# Reading an antibody interface with FabZ

The starting design is an antibody Fv that sits against loops, strands and a short stretch of helix on 3-hydroxyacyl-[acyl-carrier-protein] dehydratase FabZ, from the PVC group of bacteria. All structures and outcomes here are computed predictions, with no experiment behind them.

Target sequence: MSVMDINDIMGILPHRYPFLLVDRITELDLENQKIVGYKNLTFNEPYFQGHFPGEPIMPGVKQLEAMAQVAGILLNKIKDREGAIAYFMAIDKAKFRRKVVPGDCLRMEIEITRMRSRMATVSGKAYVDNEIASQADLMFGYGA

Starting design: VH: QVQLQESGPGLVKPSETLSLTCTVSGFTEKKYAWHWVRQAPGKGLEWLGVIHFTGNIHYNTPFTSRLTISVDTSKNQFSLKLSSVTAADTAVYYCARVGRYFNIHWGQGTLVTVSS VL: EIVLTQSPDFQSVTPKEKVTITCRASQSVSNALHWYQQKPDQSPKLLIKHAKTLVSGIPSRFSGSGSGTDFTLTINSLEAEDAATYYCQQTFSAPRTFGQGTKLEIK

Co-folded model of the target and the binder:
């Protein structure tokens, strides 16, 4: 069950194909500042051509970018700022615990841990079949 | 058993600042959203603003220039200041705390009358 | 901002009857729609959260339905103690907003 579909997502994020890495939002909680988003991985993803020939694996850094996009949806929704751009300032404590491959559904759970006028920090975790695939603390900067 | 209690002056003169404090008693978790809501006599509920444990603050649009919401976690206090009040600001003021899964607790409310 | 319009504004009802109150949102709020009961001189009391979830301790005669823009609060077999004003609230978008209220009285 989706709370936001791809058209809703494109209305709030500036990202587009081939850099948009979130398909739908299933939970958006302004009160607890949490969001859950999904990316379905197909063999048609452009990075599987080179990462790696004969062994398609979603790059770990693409998982971090996907989580950042999910976080961006929540941040823009909290501030009522459609299309606002947030920039990475830091990535901390990144861990990659299993491969993500074609056919997987990546579930990304994001919680804001701190928010100020020009920066925010989030805790991100990504799962496949309830098994953690990656996690990190992400810090974003953006204009007023 | 968590309790919220609003406190402050019941009477405020026009053009002055309305100042209220919400005090939390009992054992409570630290990750909540703190809201102020008001209700003019005989009228509906009006949302004023929120401060989240993350530091995020949002005010309802009509109040952005007059309203200040703050929290003092060391005193378990959540405060509201509304400047330049008029008779239209006469209302019962409620604080509310929202936790996980929309577990909400309301204060008892305090009537503030704006009159000369 | 998202405007919530309740219907009816007022209803006089006989005990034991079924009561239906509607809330229509000006744009989708998904399931982030909550129902409150408020009696005179009391704080609002949460009845239903997330459109359909009955709050612990609330009588089972209360139920909620709907998603997106159209929501319904139902009271099956009204009790005299249910005379109150009822509000819907959305928390999907800032600012949070309430419906204008529905007052129920006992005939």
């Amino acid at each position: 069950m989706s709370v936001m579909d791809i058209n809703d997502i494109m209305g709030i994020l500036p990202h587009r194909y081939p850099f948009l890495l979130v398909d739908r939002i299933t939970e958006l909680d302004l009160e607890n500042q949490k969001i859950v988003g999904y990316k379905n991985l197909t063999f048609n993803e452009p990075y599987f051509q080179g990462h790696f020939p004969g062994e398609p694996i979603m790059p770990g850094v693409k998982q971090l970018e996907a989580m950042a996009q999910v976080a961006g949806i929540l941040l823009n929704k909290i501030k009522d700022r459609e299309g606002a751009i947030a920039y990475f300032m830091a990535i901390d404590k990144a861990k990659f615990r299993r491969k993500v491959v074609p056919g997987d559904c990546l579930r990304m759970e994001i919680e804001i841990t701190r928010m100020r006028s020009r920066m925010a920090t989030v805790s991100g975790k990504a799962y496949v079949d309830n098994e953690i695939a990656s996690q990190a603390d992400l810090m974003f900067g953006y204009g007023a | 058993q968590v309790q919220l209690q609003e406190s402050g002056p019941g009477l405020v003169k026009p053009s002055e600042t309305l100042s209220l404090t919400c005090t939390v008693s009992g054992f409570t978790e630290k990750k909540y959203a703190w809201h102020w809501v008001r209700q003019a006599p005989g009228k509906g509920l009006e949302w004023l603003g929120v401060i989240h444990f993350t530091g995020n603050i949002h005010y309802n649009t009509p109040f952005t220039s007059r309203l200040t919401i703050s929290v003092d976690t060391s005193k378990n206090q959540f405060s509201l200041k509304l400047s330049s009040v008029t008779a239209a600001d006469t209302a019962v003021y409620y604080c509310a705390r929202v936790g996980r899964y929309f577990n909400i607790h309301w204060g008892q409310g305090t009537l503030v009358t704006v009159s000369s | 901002e998202i405007v919530l319009t309740q219907s009816p504004d007022f209803q006089s009802v006989t005990p034991k009857e079924k009561v239906t109150i509607t809330c229509r949102a000006s744009q989708s709020v998904s399931n982030a729609l909550h129902w409150y009961q408020q009696k005179p001189d009391q704080s609002p009391k949460l009845l239903i959260k997330h459109a359909k979830t009955l709050v612990s301790g609330i009588p089972s005669r209360f139920s909620g339905s709907g998603s997106g823009t159209d929501f319904t609060l139902t009271i099956n077999s009204l009790e005299a103690e249910d005379a109150a004003t009822y509000y819907c609230q959305q928390t999907f978008s800032a600012p949070r907003t309430f419906g204008q209220g529905t007052k129920l009285e006992i005939k």

HC and LC mark the antibody's heavy and light chains, each numbered sequentially along the sequence shown.

In the starting model, target Glu31 lies among HC His35, His52, Val98 and Phe102 and forms a salt bridge with LC Arg96. To one side, the second HC binding loop meets target Gln33, Ile112 and Met115. To the other, the LC reaches target Val3, Leu28 and Lys77. Each mutant is compared with its parent, the best design so far.

## Around target Glu31 and Val3

HC His35 donates or accepts a hydrogen bond with target Glu31. Is HC His35Thr good or bad for predicted binding?

Bad, by a wide margin. The mutant cannot be placed reliably on the target and is dropped. Threonine is probably too short to reach the glutamate.

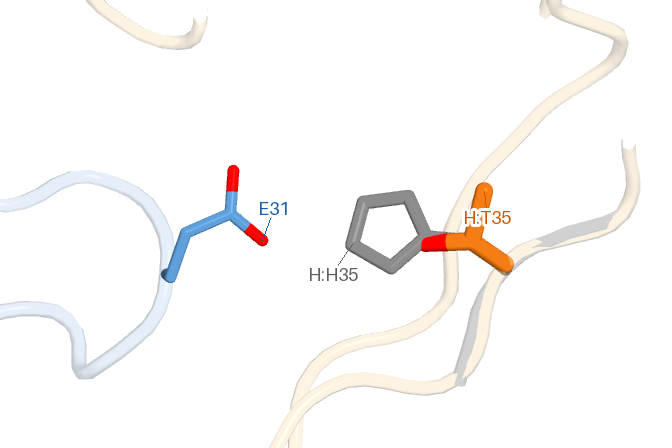
HC His35Thr, overlaid on the parent's pose beside target Glu31, with the old side chain gray, the new one orange and the target blue. Dashes in these pictures mark polar contacts in a single prediction; only those that persist from model to model count as bonds in the text.

LC Ser30 rests against target Val3. Does LC Ser30Tyr cost us anything in binding?

Yes, much of the predicted binding is lost, so serine stays. No trustworthy arrangement of the complex emerges, which leaves us to infer that the large ring may not fit where serine does.

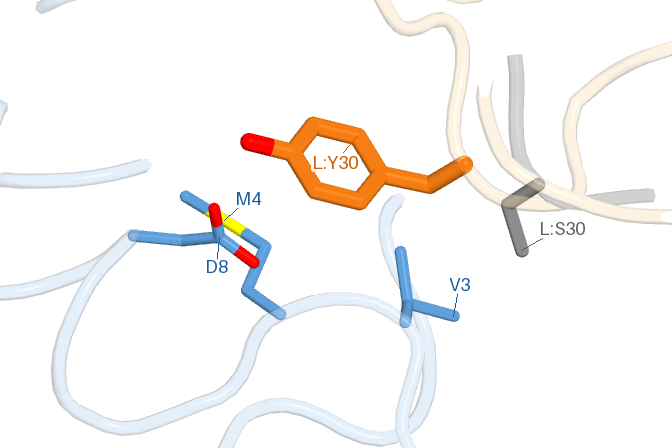
LC Ser30Tyr with target Val3, Met4 and Asp8.

HC Ala33 only grazes target Glu31. What does HC Ala33Arg do to affinity?

It sharply reduces the predicted affinity, and alanine is retained. The model finds no convincing way to seat this mutant. Arginine could pair with glutamate in principle, but its bulk probably crowds a residue that is already well surrounded.

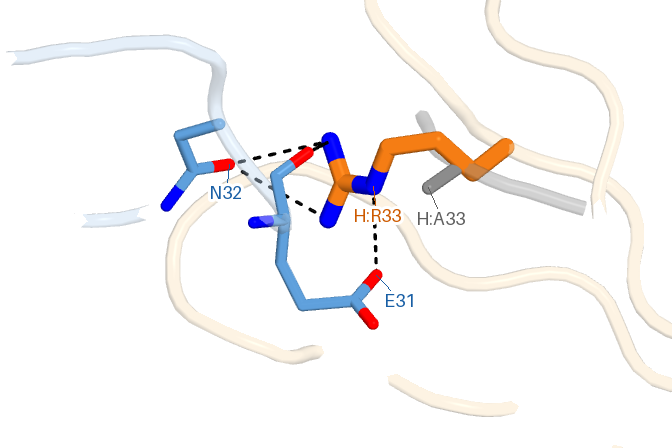
HC Ala33Arg with target Glu31 and Asn32.

## The patch around target Leu28

LC Phe92 lies against target Val3 and Leu28. Which word fits the binding of LC Phe92Trp, stronger or weaker?

Stronger, in the prediction, and this mutant becomes the parent. Tryptophan keeps both contacts, adds target Met4 and Lys77, and hydrogen-bonds to Lys77 through its own backbone. Its larger ring system seems to cover more of this mostly nonpolar patch.

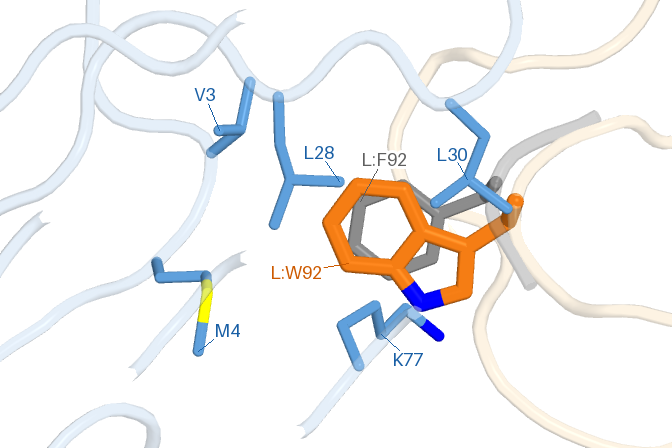
LC Phe92Trp with target Val3, Met4, Leu28, Leu30 and Lys77.

LC Trp92 now spans target Val3, Met4, Leu28 and Lys77. What does LC Trp92Asn do to the interaction?

It greatly loosens the modelled interaction, so tryptophan stays. There is no dependable structure to inspect, but a small polar amide is presumably a poor cover for hydrophobic side chains.

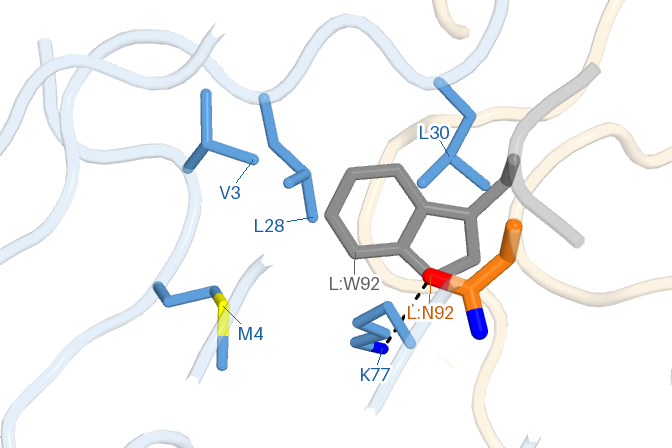
LC Trp92Asn with target Val3, Met4, Leu28, Leu30 and Lys77.

## The flanks at target Met115 and Leu28

HC Gly55 makes only glancing contact with target Met115. Is HC Gly55Leu good or bad for binding?

Bad, the prediction says, and glycine is kept. Leucine merely brushes target Arg116, while HC His58 gains contact with target Ile78 and a hydrogen bond to its backbone. These contacts do not explain the loss. The loop may need a backbone shape that glycine adopts more easily.

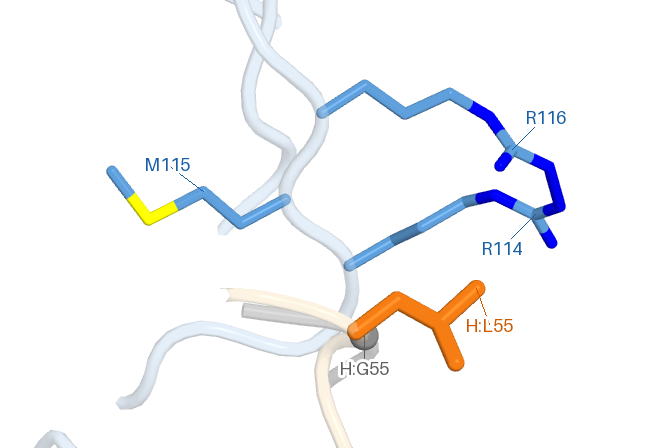
HC Gly55Leu with target Arg114, Met115 and Arg116.

LC Ala32 has no lasting contact with the target. Does LC Ala32Tyr cost us any binding?

No, it gains predicted binding, and the replacement joins LC Trp92 in the parent. Tyrosine settles against target Leu28 and hydrogen-bonds to its backbone. It probably bridges a gap that alanine leaves open, offering both a ring for packing and a hydroxyl for bonding.

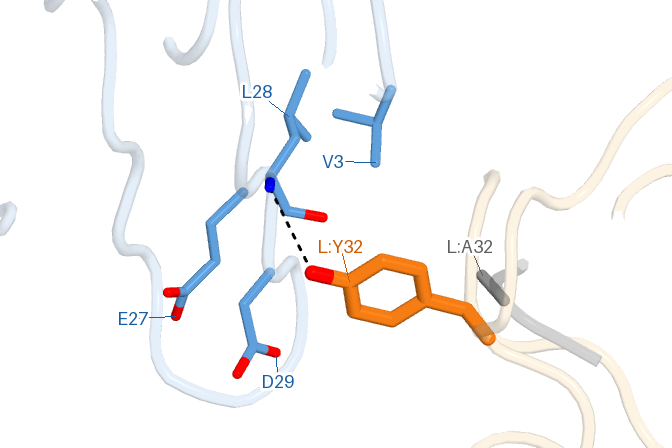
LC Ala32Tyr with target Val3, Glu27, Leu28 and Asp29.

HC Asn56 leans on target Met115. What does HC Asn56Gln do to affinity?

It leaves the expected affinity about where it is, and the parent stands. Glutamine keeps the Met115 contact, reaches target Ile78 and hydrogen-bonds to target Gln33. The added contacts bring no clear benefit, perhaps because holding a longer, more flexible side chain still has its own cost.

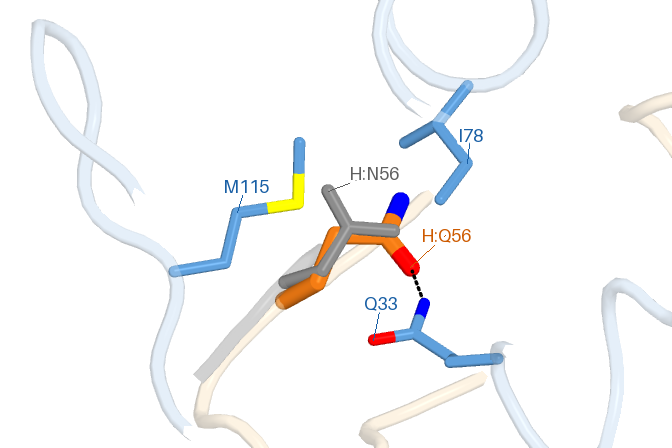
HC Asn56Gln with target Gln33, Ile78 and Met115.

## Along the third LC loop

LC Thr91 lightly touches target Leu30 and Glu31. Is binding stronger or weaker with LC Thr91Ser?

Neither, as the two are predicted to be about equal, and threonine remains. Serine makes the same faint contacts, suggesting that threonine's extra methyl group contributes little.

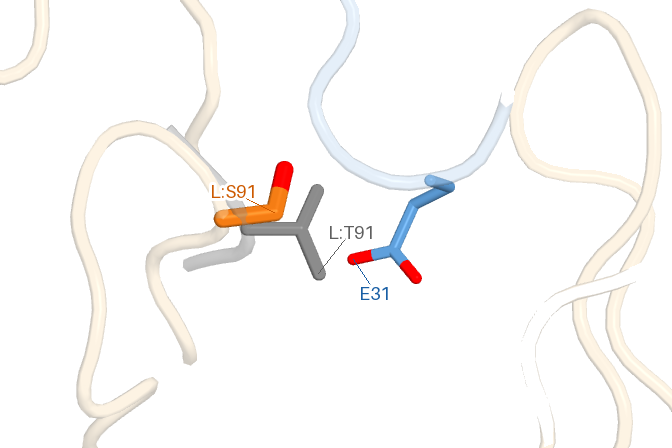
LC Thr91Ser with target Glu31.

LC Pro95 makes no consistent contact with the target. What does LC Pro95Leu do to the interaction?

It tightens the computed interaction and is carried forward. Leucine has no steady target contact either. Meanwhile, LC Ser93 loses its hydrogen bond to target Lys77, and LC Arg96 no longer rests on target Leu30. The contacts therefore cannot account for the gain, though removing proline's constraint may let the loop settle more comfortably.

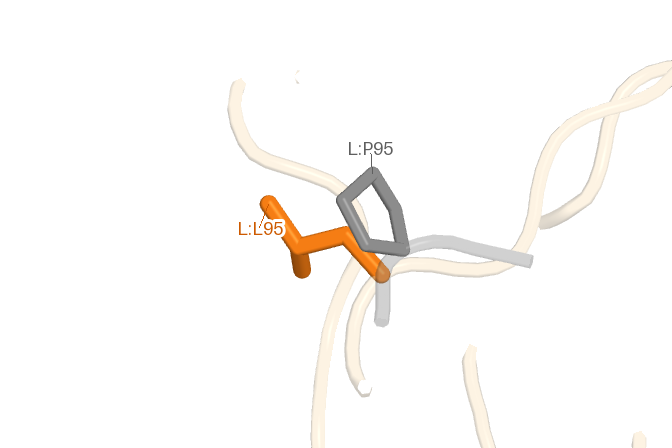
LC Pro95Leu, with no target residue near enough to be drawn.

In this parent, LC Trp92 still touches target Val3, Met4, Leu28 and Lys77. Is LC Trp92Tyr good or bad for binding?

Bad, according to the model, so it is set aside. Tyrosine keeps Leu28, Lys77 and the backbone hydrogen bond but gives up Val3 and Met4. A single ring appears too small to span the patch.

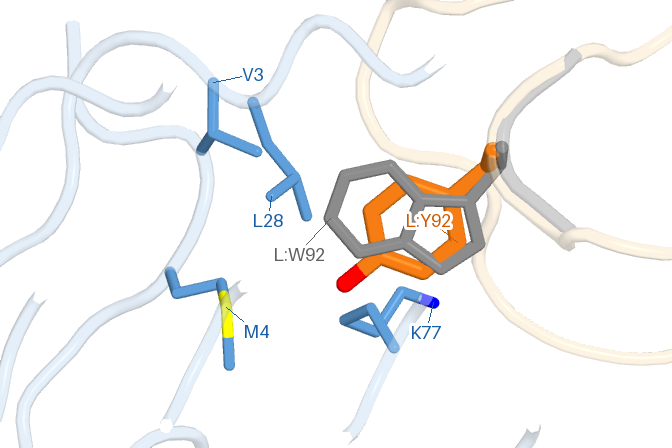
LC Trp92Tyr with target Val3, Met4, Leu28 and Lys77.

LC Trp92Met puts a flexible nonpolar chain where tryptophan covers that same patch. Does it cost us anything?

Yes, predicted binding is lost, and the parent is unchanged. Methionine touches target Val3 and Leu28 but loses Met4 and Lys77, including the hydrogen bond. Elsewhere, HC Thr54 loses contact with target Thr113. Hydrophobicity alone seems insufficient without tryptophan's broad, rigid surface.

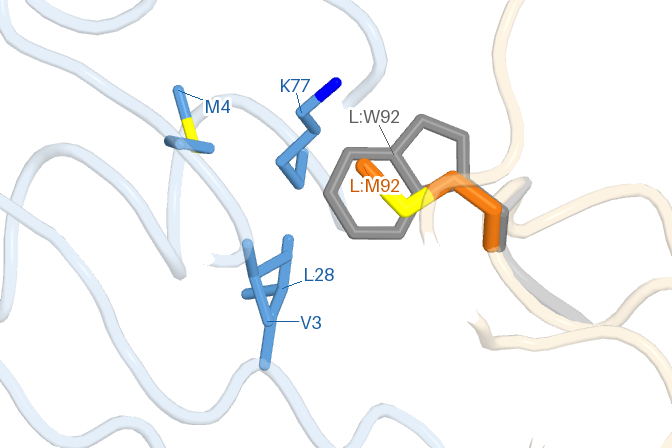
LC Trp92Met with target Val3, Met4, Leu28 and Lys77.

Besides its nonpolar partners, LC Trp92 contacts the positively charged target Lys77. What does LC Trp92Glu do to affinity?

It reduces the computed affinity severely, and tryptophan is kept. Glutamate forms a salt bridge with Lys77, but the packing across the patch and the backbone hydrogen bond disappear, as does the contact between HC Thr54 and target Thr113. The charge pair apparently cannot repay the lost nonpolar contact.

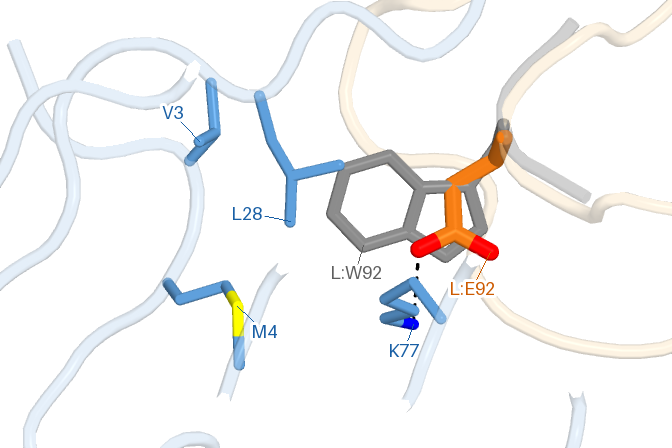
LC Trp92Glu with target Val3, Met4, Leu28 and Lys77.

## The HC beside target Leu30 to Gln33

In the parent, HC His52 sits against target Glu31 and Gln33 and hydrogen-bonds to the backbone of target Leu30 and Glu31. Does HC His52Tyr make binding stronger or weaker?

Neither, since predicted binding is about equal, and histidine stays. Tyrosine loses the hydrogen bonds but presses against Leu30, Glu31 and Gln33, while LC Arg96 regains its contact with target Leu30. The extra packing may offset the lost bonds.

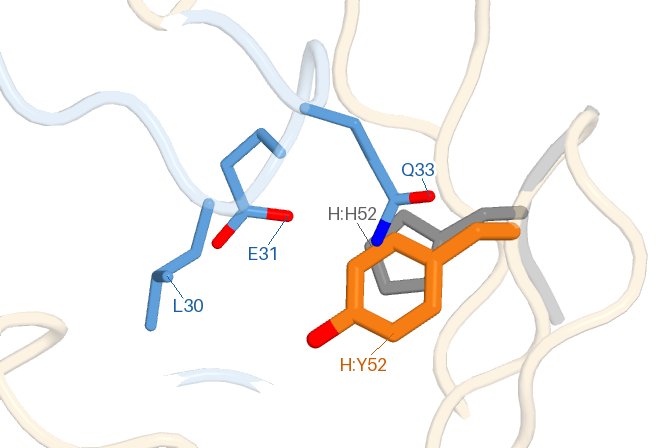
HC His52Tyr with target Leu30, Glu31 and Gln33.

HC Arg100 just skims target Asn32 in the parent. What does HC Arg100Gln do to the interaction?

Nothing notable, as the modelled interaction holds, and the replacement is not adopted. Glutamine skims Asn32 too, suggesting that the positive charge matters little here.

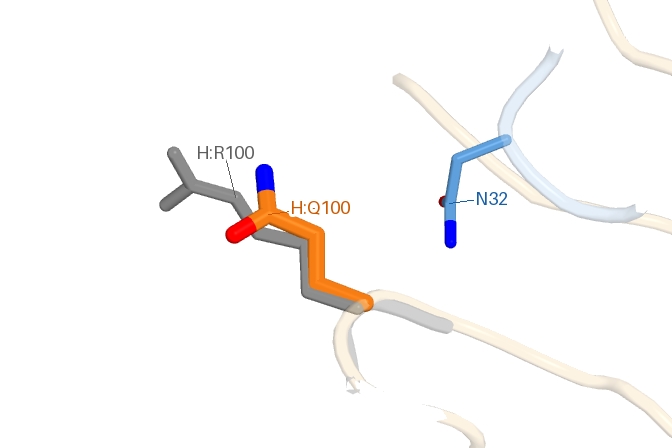
HC Arg100Gln with target Asn32.

## What FabZ asks of a binder

The best design overall carries LC Ala32Tyr, Phe92Trp and Pro95Leu. Its predicted binding is far better than that of the starting design, with moderate confidence in the modelled interface.

Final design: VH: QVQLQESGPGLVKPSETLSLTCTVSGFTEKKYAWHWVRQAPGKGLEWLGVIHFTGNIHYNTPFTSRLTISVDTSKNQFSLKLSSVTAADTAVYYCARVGRYFNIHWGQGTLVTVSS VL: EIVLTQSPDFQSVTPKEKVTITCRASQSVSNYLHWYQQKPDQSPKLLIKHAKTLVSGIPSRFSGSGSGTDFTLTINSLEAEDAATYYCQQTWSALRTFGQGTKLEIK

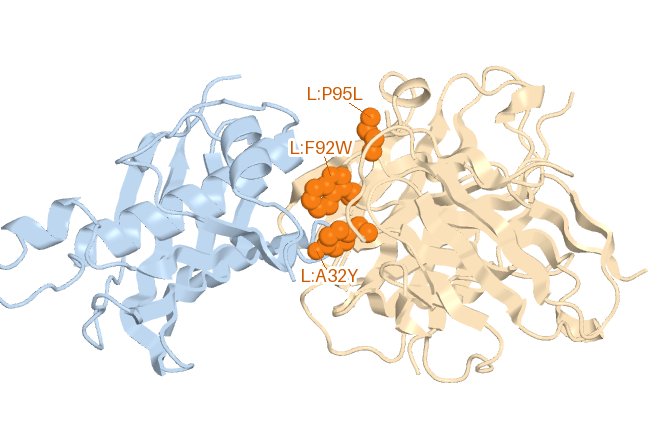
The final complex, with the target pale blue, the antibody pale orange and the side chains that differ from the start shown as orange spheres.

The predictions favor a close fit around target Glu31, with a hydrogen bond from HC His35, a salt bridge from LC Arg96, and packing from HC Val98, Phe102 and the small Ala33. HC position 52 accepts either histidine or tyrosine. Nearby, HC Thr54 hydrogen-bonds to target Gln33 and pairs backbone to backbone with target Met115, although no mutant tests its importance.

On the LC side, they favor broad aromatic side chains: tryptophan at position 92 across target Val3, Met4, Leu28 and Lys77, and tyrosine at position 32 against target Val3 and Leu28. They also prefer leucine to proline at LC position 95, probably for an indirect reason. The replacements tried at HC Asn56, HC Arg100 and LC Thr91 make little predicted difference.

The predictions argue against shortening HC His35 to threonine, adding bulk at HC Ala33, HC Gly55 or LC Ser30, and trading LC Trp92 for something smaller, above all a short polar or acidic side chain.